The target is an archaeal MobA-like NTP transferase domain-containing protein.

Target sequence: MSFIGLLLAGGKSLRMGQDKSLMFGGVARKKELLFRIGACRVIVLCGEAARINMFEGEVWPDPEHCNGIHEVVEWAIGELDDDVLLVPCDAFLLEEKACSAFVELAKNGGVPVDGDGRRQPLFSYIPRTFDVPKTASSMREIVKLLPTINTQKYGLIFTNFNRSEQLKEYRDELSRL

Starting binder: MITLEEVEKEVKKRVDKFLKKLEKKLKENPDLTPEEIAKEVKIFERSLRGYVREALARLKKQQ

Backbone model:
Amino acid sequence: MSFIGLLLAGGKSLRMGQDKSLMFGGVARKKELLFRIGACRVIVLCGEAARINMFEGEVWPDPEHCNGIHEVVEWAIGELDDDVLLVPCDAFLLEEKACSAFVELAKNGGVPVDGDGRRQPLFSYIPRTFDVPKTASSMREIVKLLPTINTQKYGLIFTNFNRSEQLKEYRDELSRL
Amino acid sequence: MITLEEVEKEVKKRVDKFLKKLEKKLKENPDLTPEEIAKEVKIFERSLRGYVREALARLKKQQ
């Protein structure tokens, strides 16, 4: 079964002091990974229209009416007629084997967990038949009815790095990229 | 597997959607300047070009 990869690259780096979309091989590394695990298409959601030329390939800016990542994701899914795998650009430790295993388990929908067992909505596999709630106010609410896929054994793979303290804490793992 | 027919369909769909969006925007905002319209066209063209270039590269690899 085929899916579209949605790379979430629109967030500002308010907590990190630099553009996360460019760190650790950037969006290009994750796009290549997505194609290798079977994505039929990869779309980079770049945020502001001014960022559209920062990335290669198919890039969509945020619509003017969207406020927050959950509205952008809802809109993007509504423009497509395929299963969608979400990947945030700050998933610096994402690797092919774990991601492929997750997709296999989540082909009817799923949300992975991090090494602490917490659901990670920004890495969700969303089937094309899933009714995205229109009243959702967060990614957590959008994916609330999707099953949890136990990916805890993969540790940091399904983790987004949204704080500069995380970069220091996991420097050894990140240096091996 | 991607085919040329699928690429053509997607391009036509996106062009049609974009033209309808512009038509609606012009009706709702008759004071839009040519420069503002050109900015919208440039964004659309960039997005479409990215899709086409990537899709054709993938078609070539399938040969």

All structures and effects on binding described here are computed predictions, not laboratory measurements.

## Round 1

On binder helix 2, I43 rests against target P61, while R46 touches target I52 and hydrogen-bonds to N53 and the F55 and G57 backbones. What happens with I43F and R46L, plus K13A at an unengaged helix 1 position?

Result: The swaps are predicted to be very damaging, with no reliable pose. Leucine cannot make arginine's hydrogen bonds, a likely cause. The starting binder remains the parent, the best design so far.

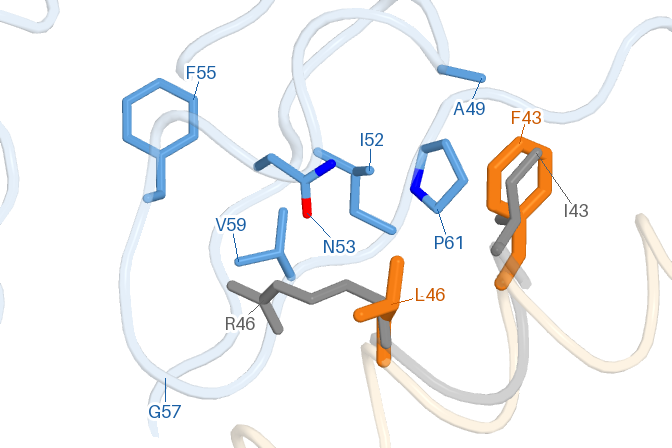
R46L and I43F near target I52, N53 and P61, with old side chains gray, new ones orange and target residues blue. Throughout, dashed lines are the polar contacts of just the one model drawn; some don't hold up in repeat predictions, and the text doesn't count them.

## Round 2

Also on helix 2, R58 lies against target F35 and hydrogen-bonds to the C40 backbone, while binder E40 has no steady partner. How do E40N and R58D fare?

Result: The prediction is severe damage, without a dependable pose. Aspartate is probably too short to cover F35, and cannot donate that bond.

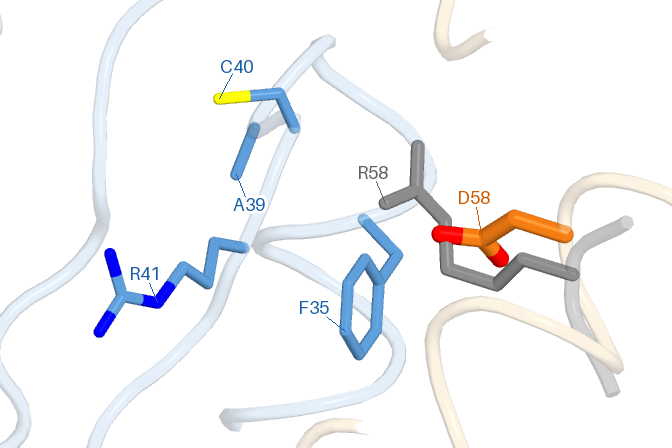
R58D beside target F35 and C40.

## Round 3

On helix 1, R14 forms a salt bridge with target E58 but sits near the target's positive R41. Binder K17 grazes target E79. What do R14T and K17M do?

Result: The pair is predicted to be advantageous and enters the parent. T14 brushes R41, and M17 settles against target L80. Binder K13 now pairs with target D82, which binder E10 also approaches. Binder S47 bonds to target E58 instead of V59, and binder R58 loses its backbone bond. Reduced repulsion at R41 and added hydrophobic contact may both help.

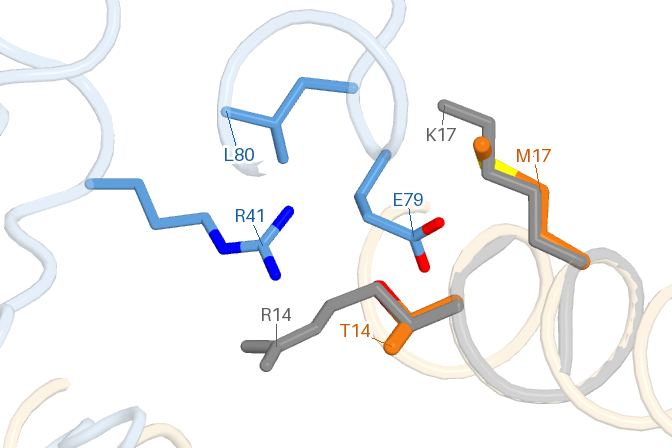
R14T and K17M near target R41, E79 and L80, with the old binder overlaid on the new pose.

## Round 4

E54, on helix 2, contacts target K31, F35 and G57, forming a salt bridge with K31. Binder R58 shares F35. What follows from E54L and R58E?

Result: These are predicted to be highly damaging, and no clear pose emerges. Leucine cannot pair with K31, and glutamate may suit F35 less than arginine does.

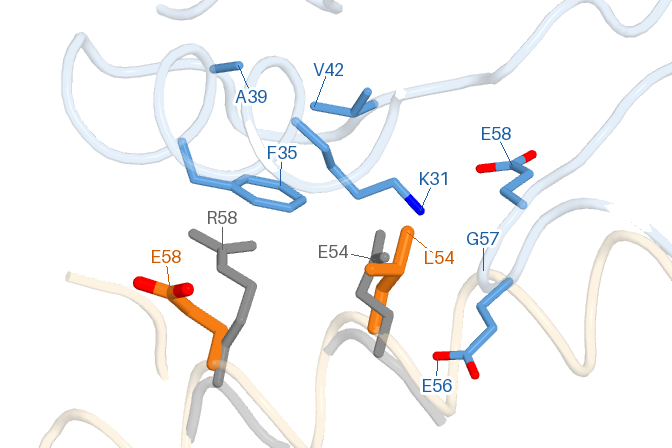
E54L and R58E on the parent's pose, near target K31 and F35.

## Round 5

Binder K21 (helix 1), E54 and K61 (helix 2) form salt bridges with target E79, K31 and E32, respectively. What comes of K21R, E54D and K61R, which keep each charge?

Result: Together they are predicted to be damaging. R21 and D54 keep their bridges, but D54 loses target G57, R61 disengages, and binder S47 releases target E58. Reach seems to matter alongside charge.

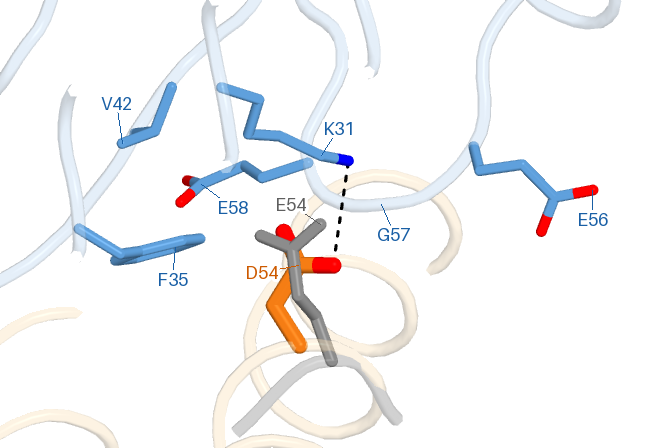
E54D among target K31, F35 and G57.

## Round 6

Y51, on helix 2, lies against target R41 and E58. Binder K21 pairs with target E79, and binder R58 covers target F35. What about K21E, Y51P and R58N?

Result: Heavy damage is predicted, with no trustworthy placement. Proline probably disrupts the helix, and E21 may repel E79.

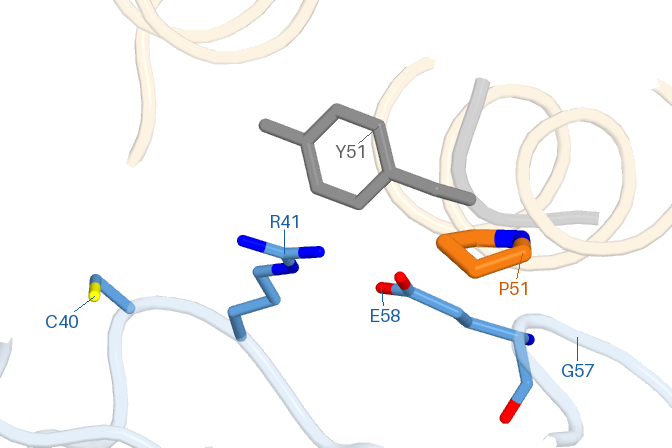
Y51P on the parent's pose, near target R41 and E58.

## Round 7

Y51A trims the ring touching target R41 and E58, and E54D shortens the side chain meeting target K31, F35 and G57. How does the binder respond?

Result: The trimming is predicted to be damaging. A51 loses R41 and D54 loses G57, which plausibly outweighs binder R58 regaining its bond to the target's C40 backbone.

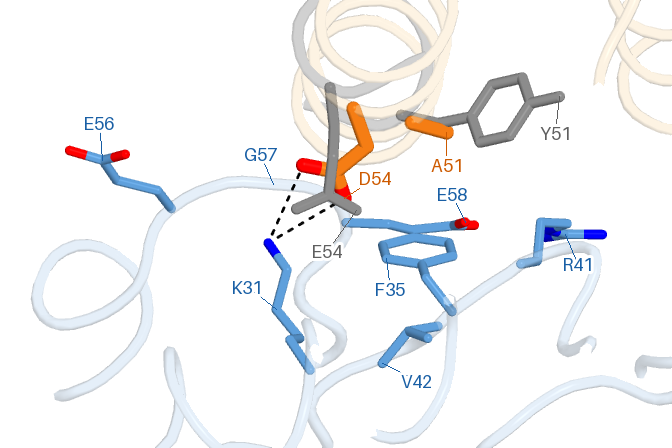
E54D and Y51A near target K31, F35, R41 and E58.

## Round 8

Binder R46 hydrogen-bonds to target N53 and the I52, F55 and G57 backbones. What if R46L is combined with Y51Q, facing target R41 and E58, and R58Y, facing target F35?

Result: The set is predicted to be severely damaging and yields no credible pose. As in round 1, losing R46's bonds is a suspect, though no swap is isolated.

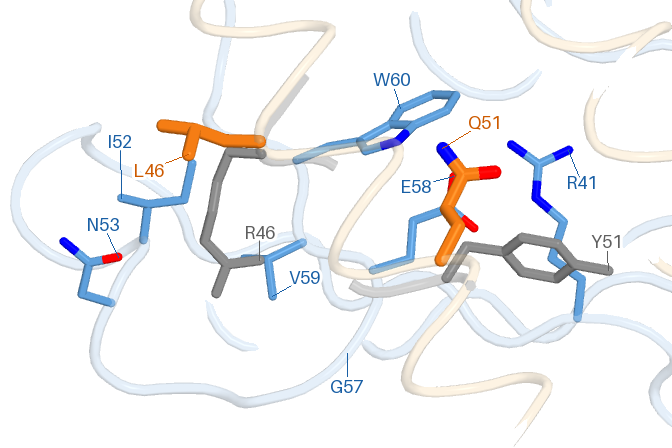
Y51Q and R46L on the parent's pose, near target R41, I52 and E58.

## Round 9

Binder K13 pairs with target D82, while binder R58 leans on target F35. What is the effect of K13E with R58S?

Result: A strongly damaging effect is predicted, leaving the pose uncertain. E13 probably turns attraction into repulsion, and serine offers F35 little surface.

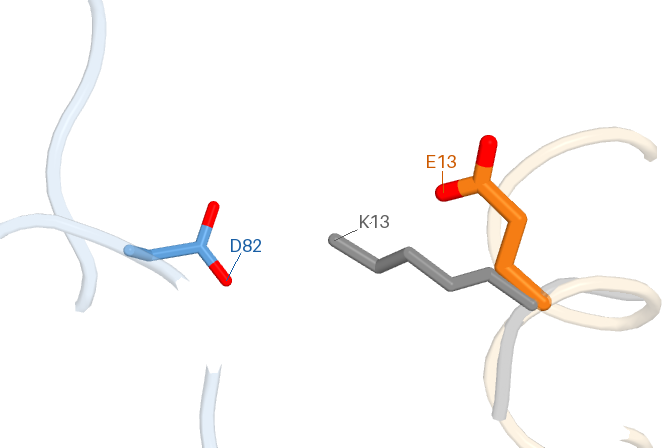
K13E on the parent's pose, near target D82.

## Round 10

Binder T14 skims target R41, R53 on helix 2 has no steady partner, and binder K61 pairs with target E32. Where do T14M, R53K and K61R lead?

Result: They are predicted to be advantageous, and all are carried forward. M14 packs against R41, K53 stays free, R61 keeps the bridge, and binder K21 adds packing with target E79. Methionine may supply reach without the original arginine's repulsion, although its contribution is not isolated.

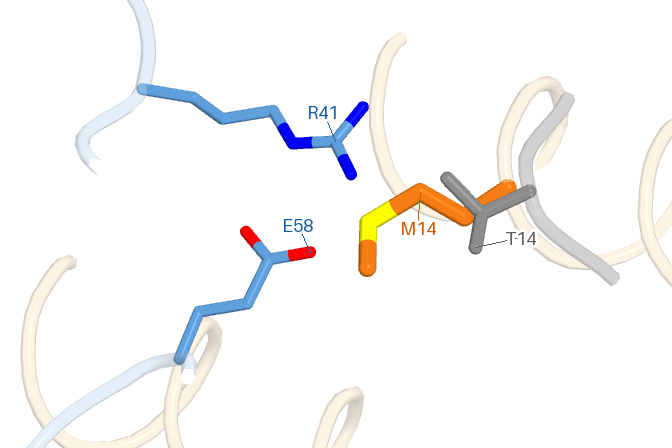
T14M beside target R41 and E58.

## Round 11

G50, on helix 2, just meets target G57 and E58. Binder R46 grips the neighboring target backbone, and binder K21 pairs with target E79. What do K21Q, R46Y and G50Y bring?

Result: The combination is predicted to be very damaging, and the binder sits differently. Q21 meets target E56, Y46 meets target R41 and E58, and Y50 reaches target W60, P61, W75 and E79. The rings probably cannot fit the original arrangement.

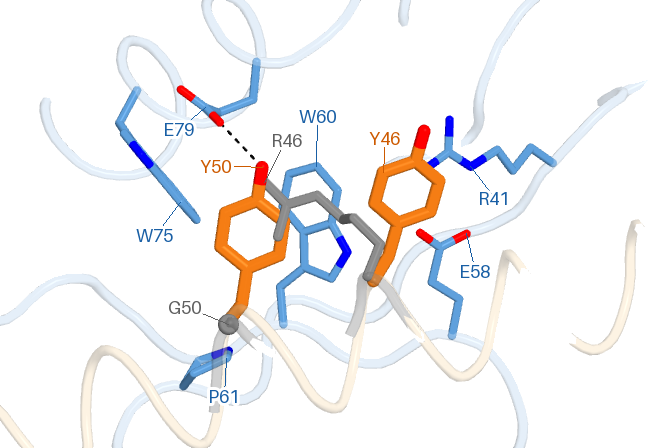
R46Y and G50Y near target R41, E58, W60 and W75, with the old binder overlaid on the new pose.

## Round 12

On helix 1, E10 and K13 form salt bridges with target R41 and D82, respectively. How do E10N and K13R perform with G50D, beside target G57 and E58?

Result: No convincing pose is found, and the predicted damage is large. N10 lacks the charge to pair with R41, while D50 may crowd the loop and repel E58.

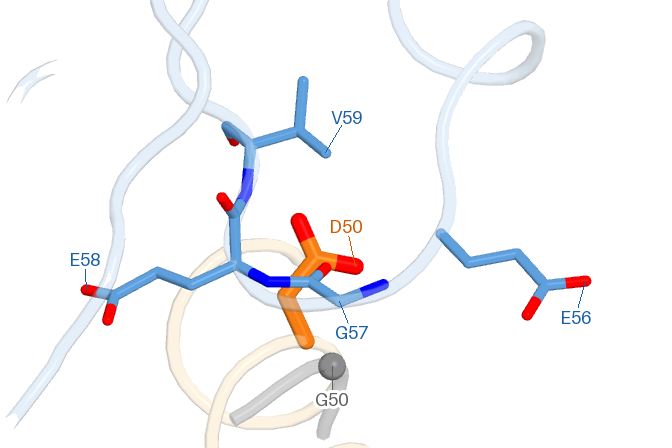
G50D on the parent's pose, near target G57 and E58.

## Round 13

Binder I43 and R58 rest on target P61 and F35, respectively. What changes with I43L and R58E?

Result: This pair is predicted to be damaging. E58 on the binder still covers F35, but L43 only grazes target I52 and P61. Despite new contacts elsewhere, binder R46 loses its bonds to target F55 and G57, and binder K39 its bridge to target E64, suggesting that helix 2 sits less snugly.

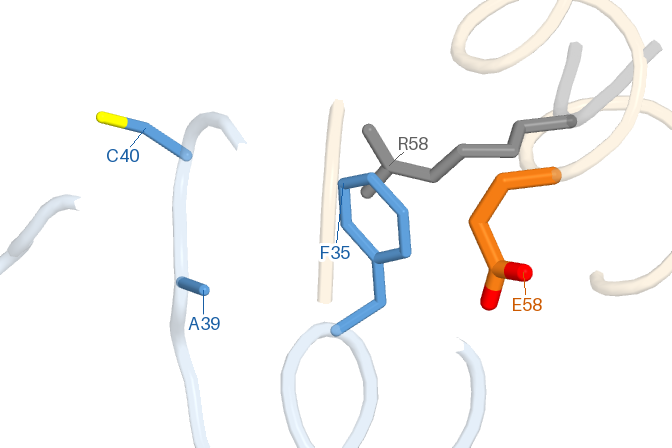
R58E beside target F35, A39 and C40.

## Round 14

M14E alters the contact with target R41, I43Y that with P61, and E54Y that with K31, F35 and G57. What is their joint effect?

Result: It is predicted to be highly damaging, with no settled pose. E14 could in principle pair with R41, but added bulk and the missing K31 bridge may dominate.

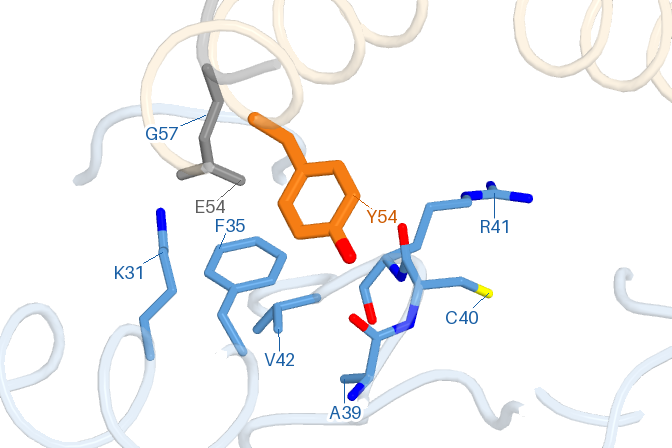
E54Y on the parent's pose, near target K31, F35 and G57.

## Round 15

Binder M14 touches target R41, binder Y51 spans target R41 and E58, and binder R58 covers target F35. How do the chemically similar swaps M14L, Y51F and R58K compare?

Result: They are predicted to be very damaging. L14 and F51 keep their partners, but K58 leaves F35 for the target's A39 backbone. Binder M17 loses target L80, and binder S47 its bond to E58. These losses may add up.

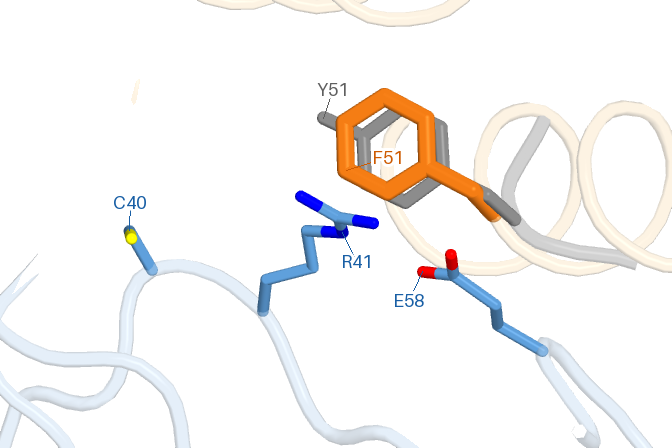
Y51F beside target C40, R41 and E58.

## Round 16

M14Q and Y51H place more polar side chains where the parent touches target R41 and E58. What would you expect?

Result: Severe damage is predicted. Both retain their packing partners, and H51 even adds a hydrogen bond to E58, so the contacts do not explain the outcome.

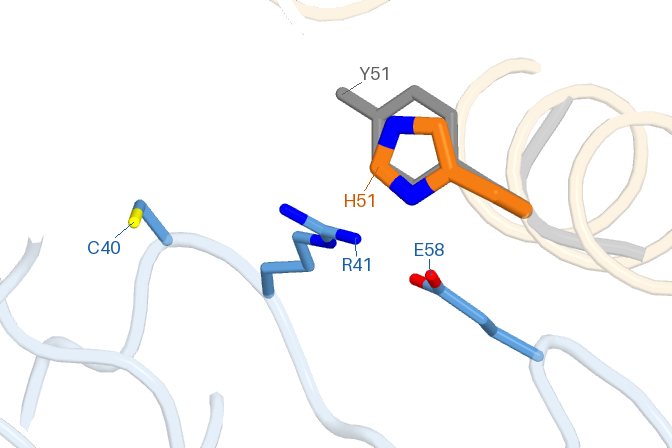
Y51H beside target C40, R41 and E58.

## Round 17

Binder M14 lies against target R41, and binder R61 pairs with target E32. What happens with M14Y and R61K?

Result: The swaps are predicted to be strongly damaging. Y14 keeps R41 and hydrogen-bonds to target E58 and W60, while binder S47 loses its bonds to both. Binder E10 stops packing against R41, and K61 hardly reaches E32. Tyrosine may displace existing interactions to make its own.

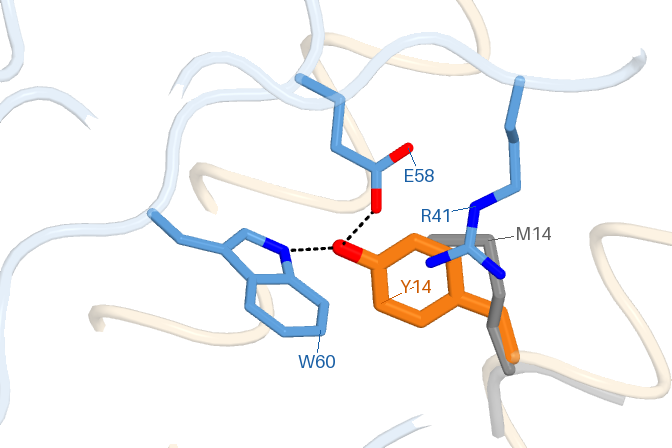
M14Y among target R41, E58 and W60.

## Round 18

Binder R46 bonds to the target's I52, F55 and G57 backbones, and binder R58 covers target F35. How do the hydrophobic swaps R46M and R58I fare?

Result: They are predicted to be very damaging. I58 keeps F35, but M46 only brushes I52, and binder K39 and I43 lose target E64 and P61. Without the backbone bonds, this end of helix 2 probably loosens.

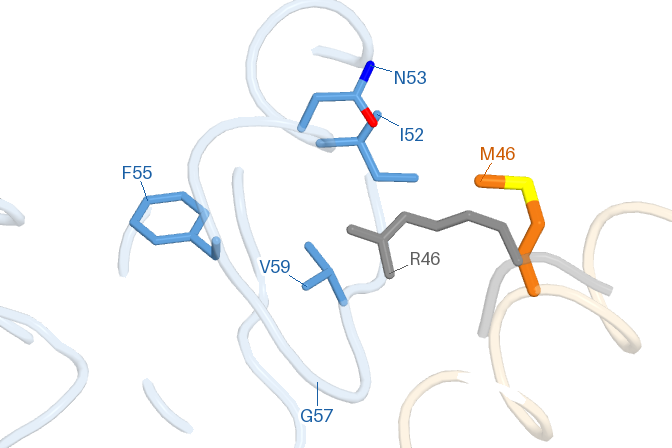
R46M near target I52, F55 and G57.

## What this target wants

The best design comes from round 10. It carries R14M, K17M, R53K and K61R and is predicted to bind far better than the start.

Final binder: MITLEEVEKEVKKMVDMFLKKLEKKLKENPDLTPEEIAKEVKIFERSLRGYVKEALARLKRQQ

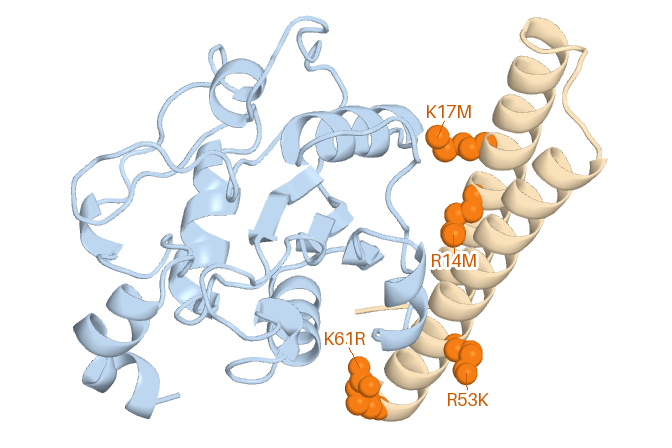
The final complex, with the target pale blue, the binder pale orange and side chains changed from the start as orange spheres.

On binder helix 2, the predictions favor R46 donating hydrogen bonds to the target backbone, I43 against target P61, and S47 bonding to target E58 and W60. They also favor tiny G50, Y51 across target R41 and E58, E54 reaching target K31, and R58 over target F35.

On helix 1, they favor flexible, uncharged methionines at 14 and 17, against target R41 and L80. Binder E10, K13, K21, K39 and R61 supply opposite charges to target R41, D82, E79, E64 and E32, respectively.

The predictions argue against replacing binder R46, Y51 or R58, enlarging G50, shortening E54 or reversing paired charges. Because every round combines swaps, these individual preferences remain inferences.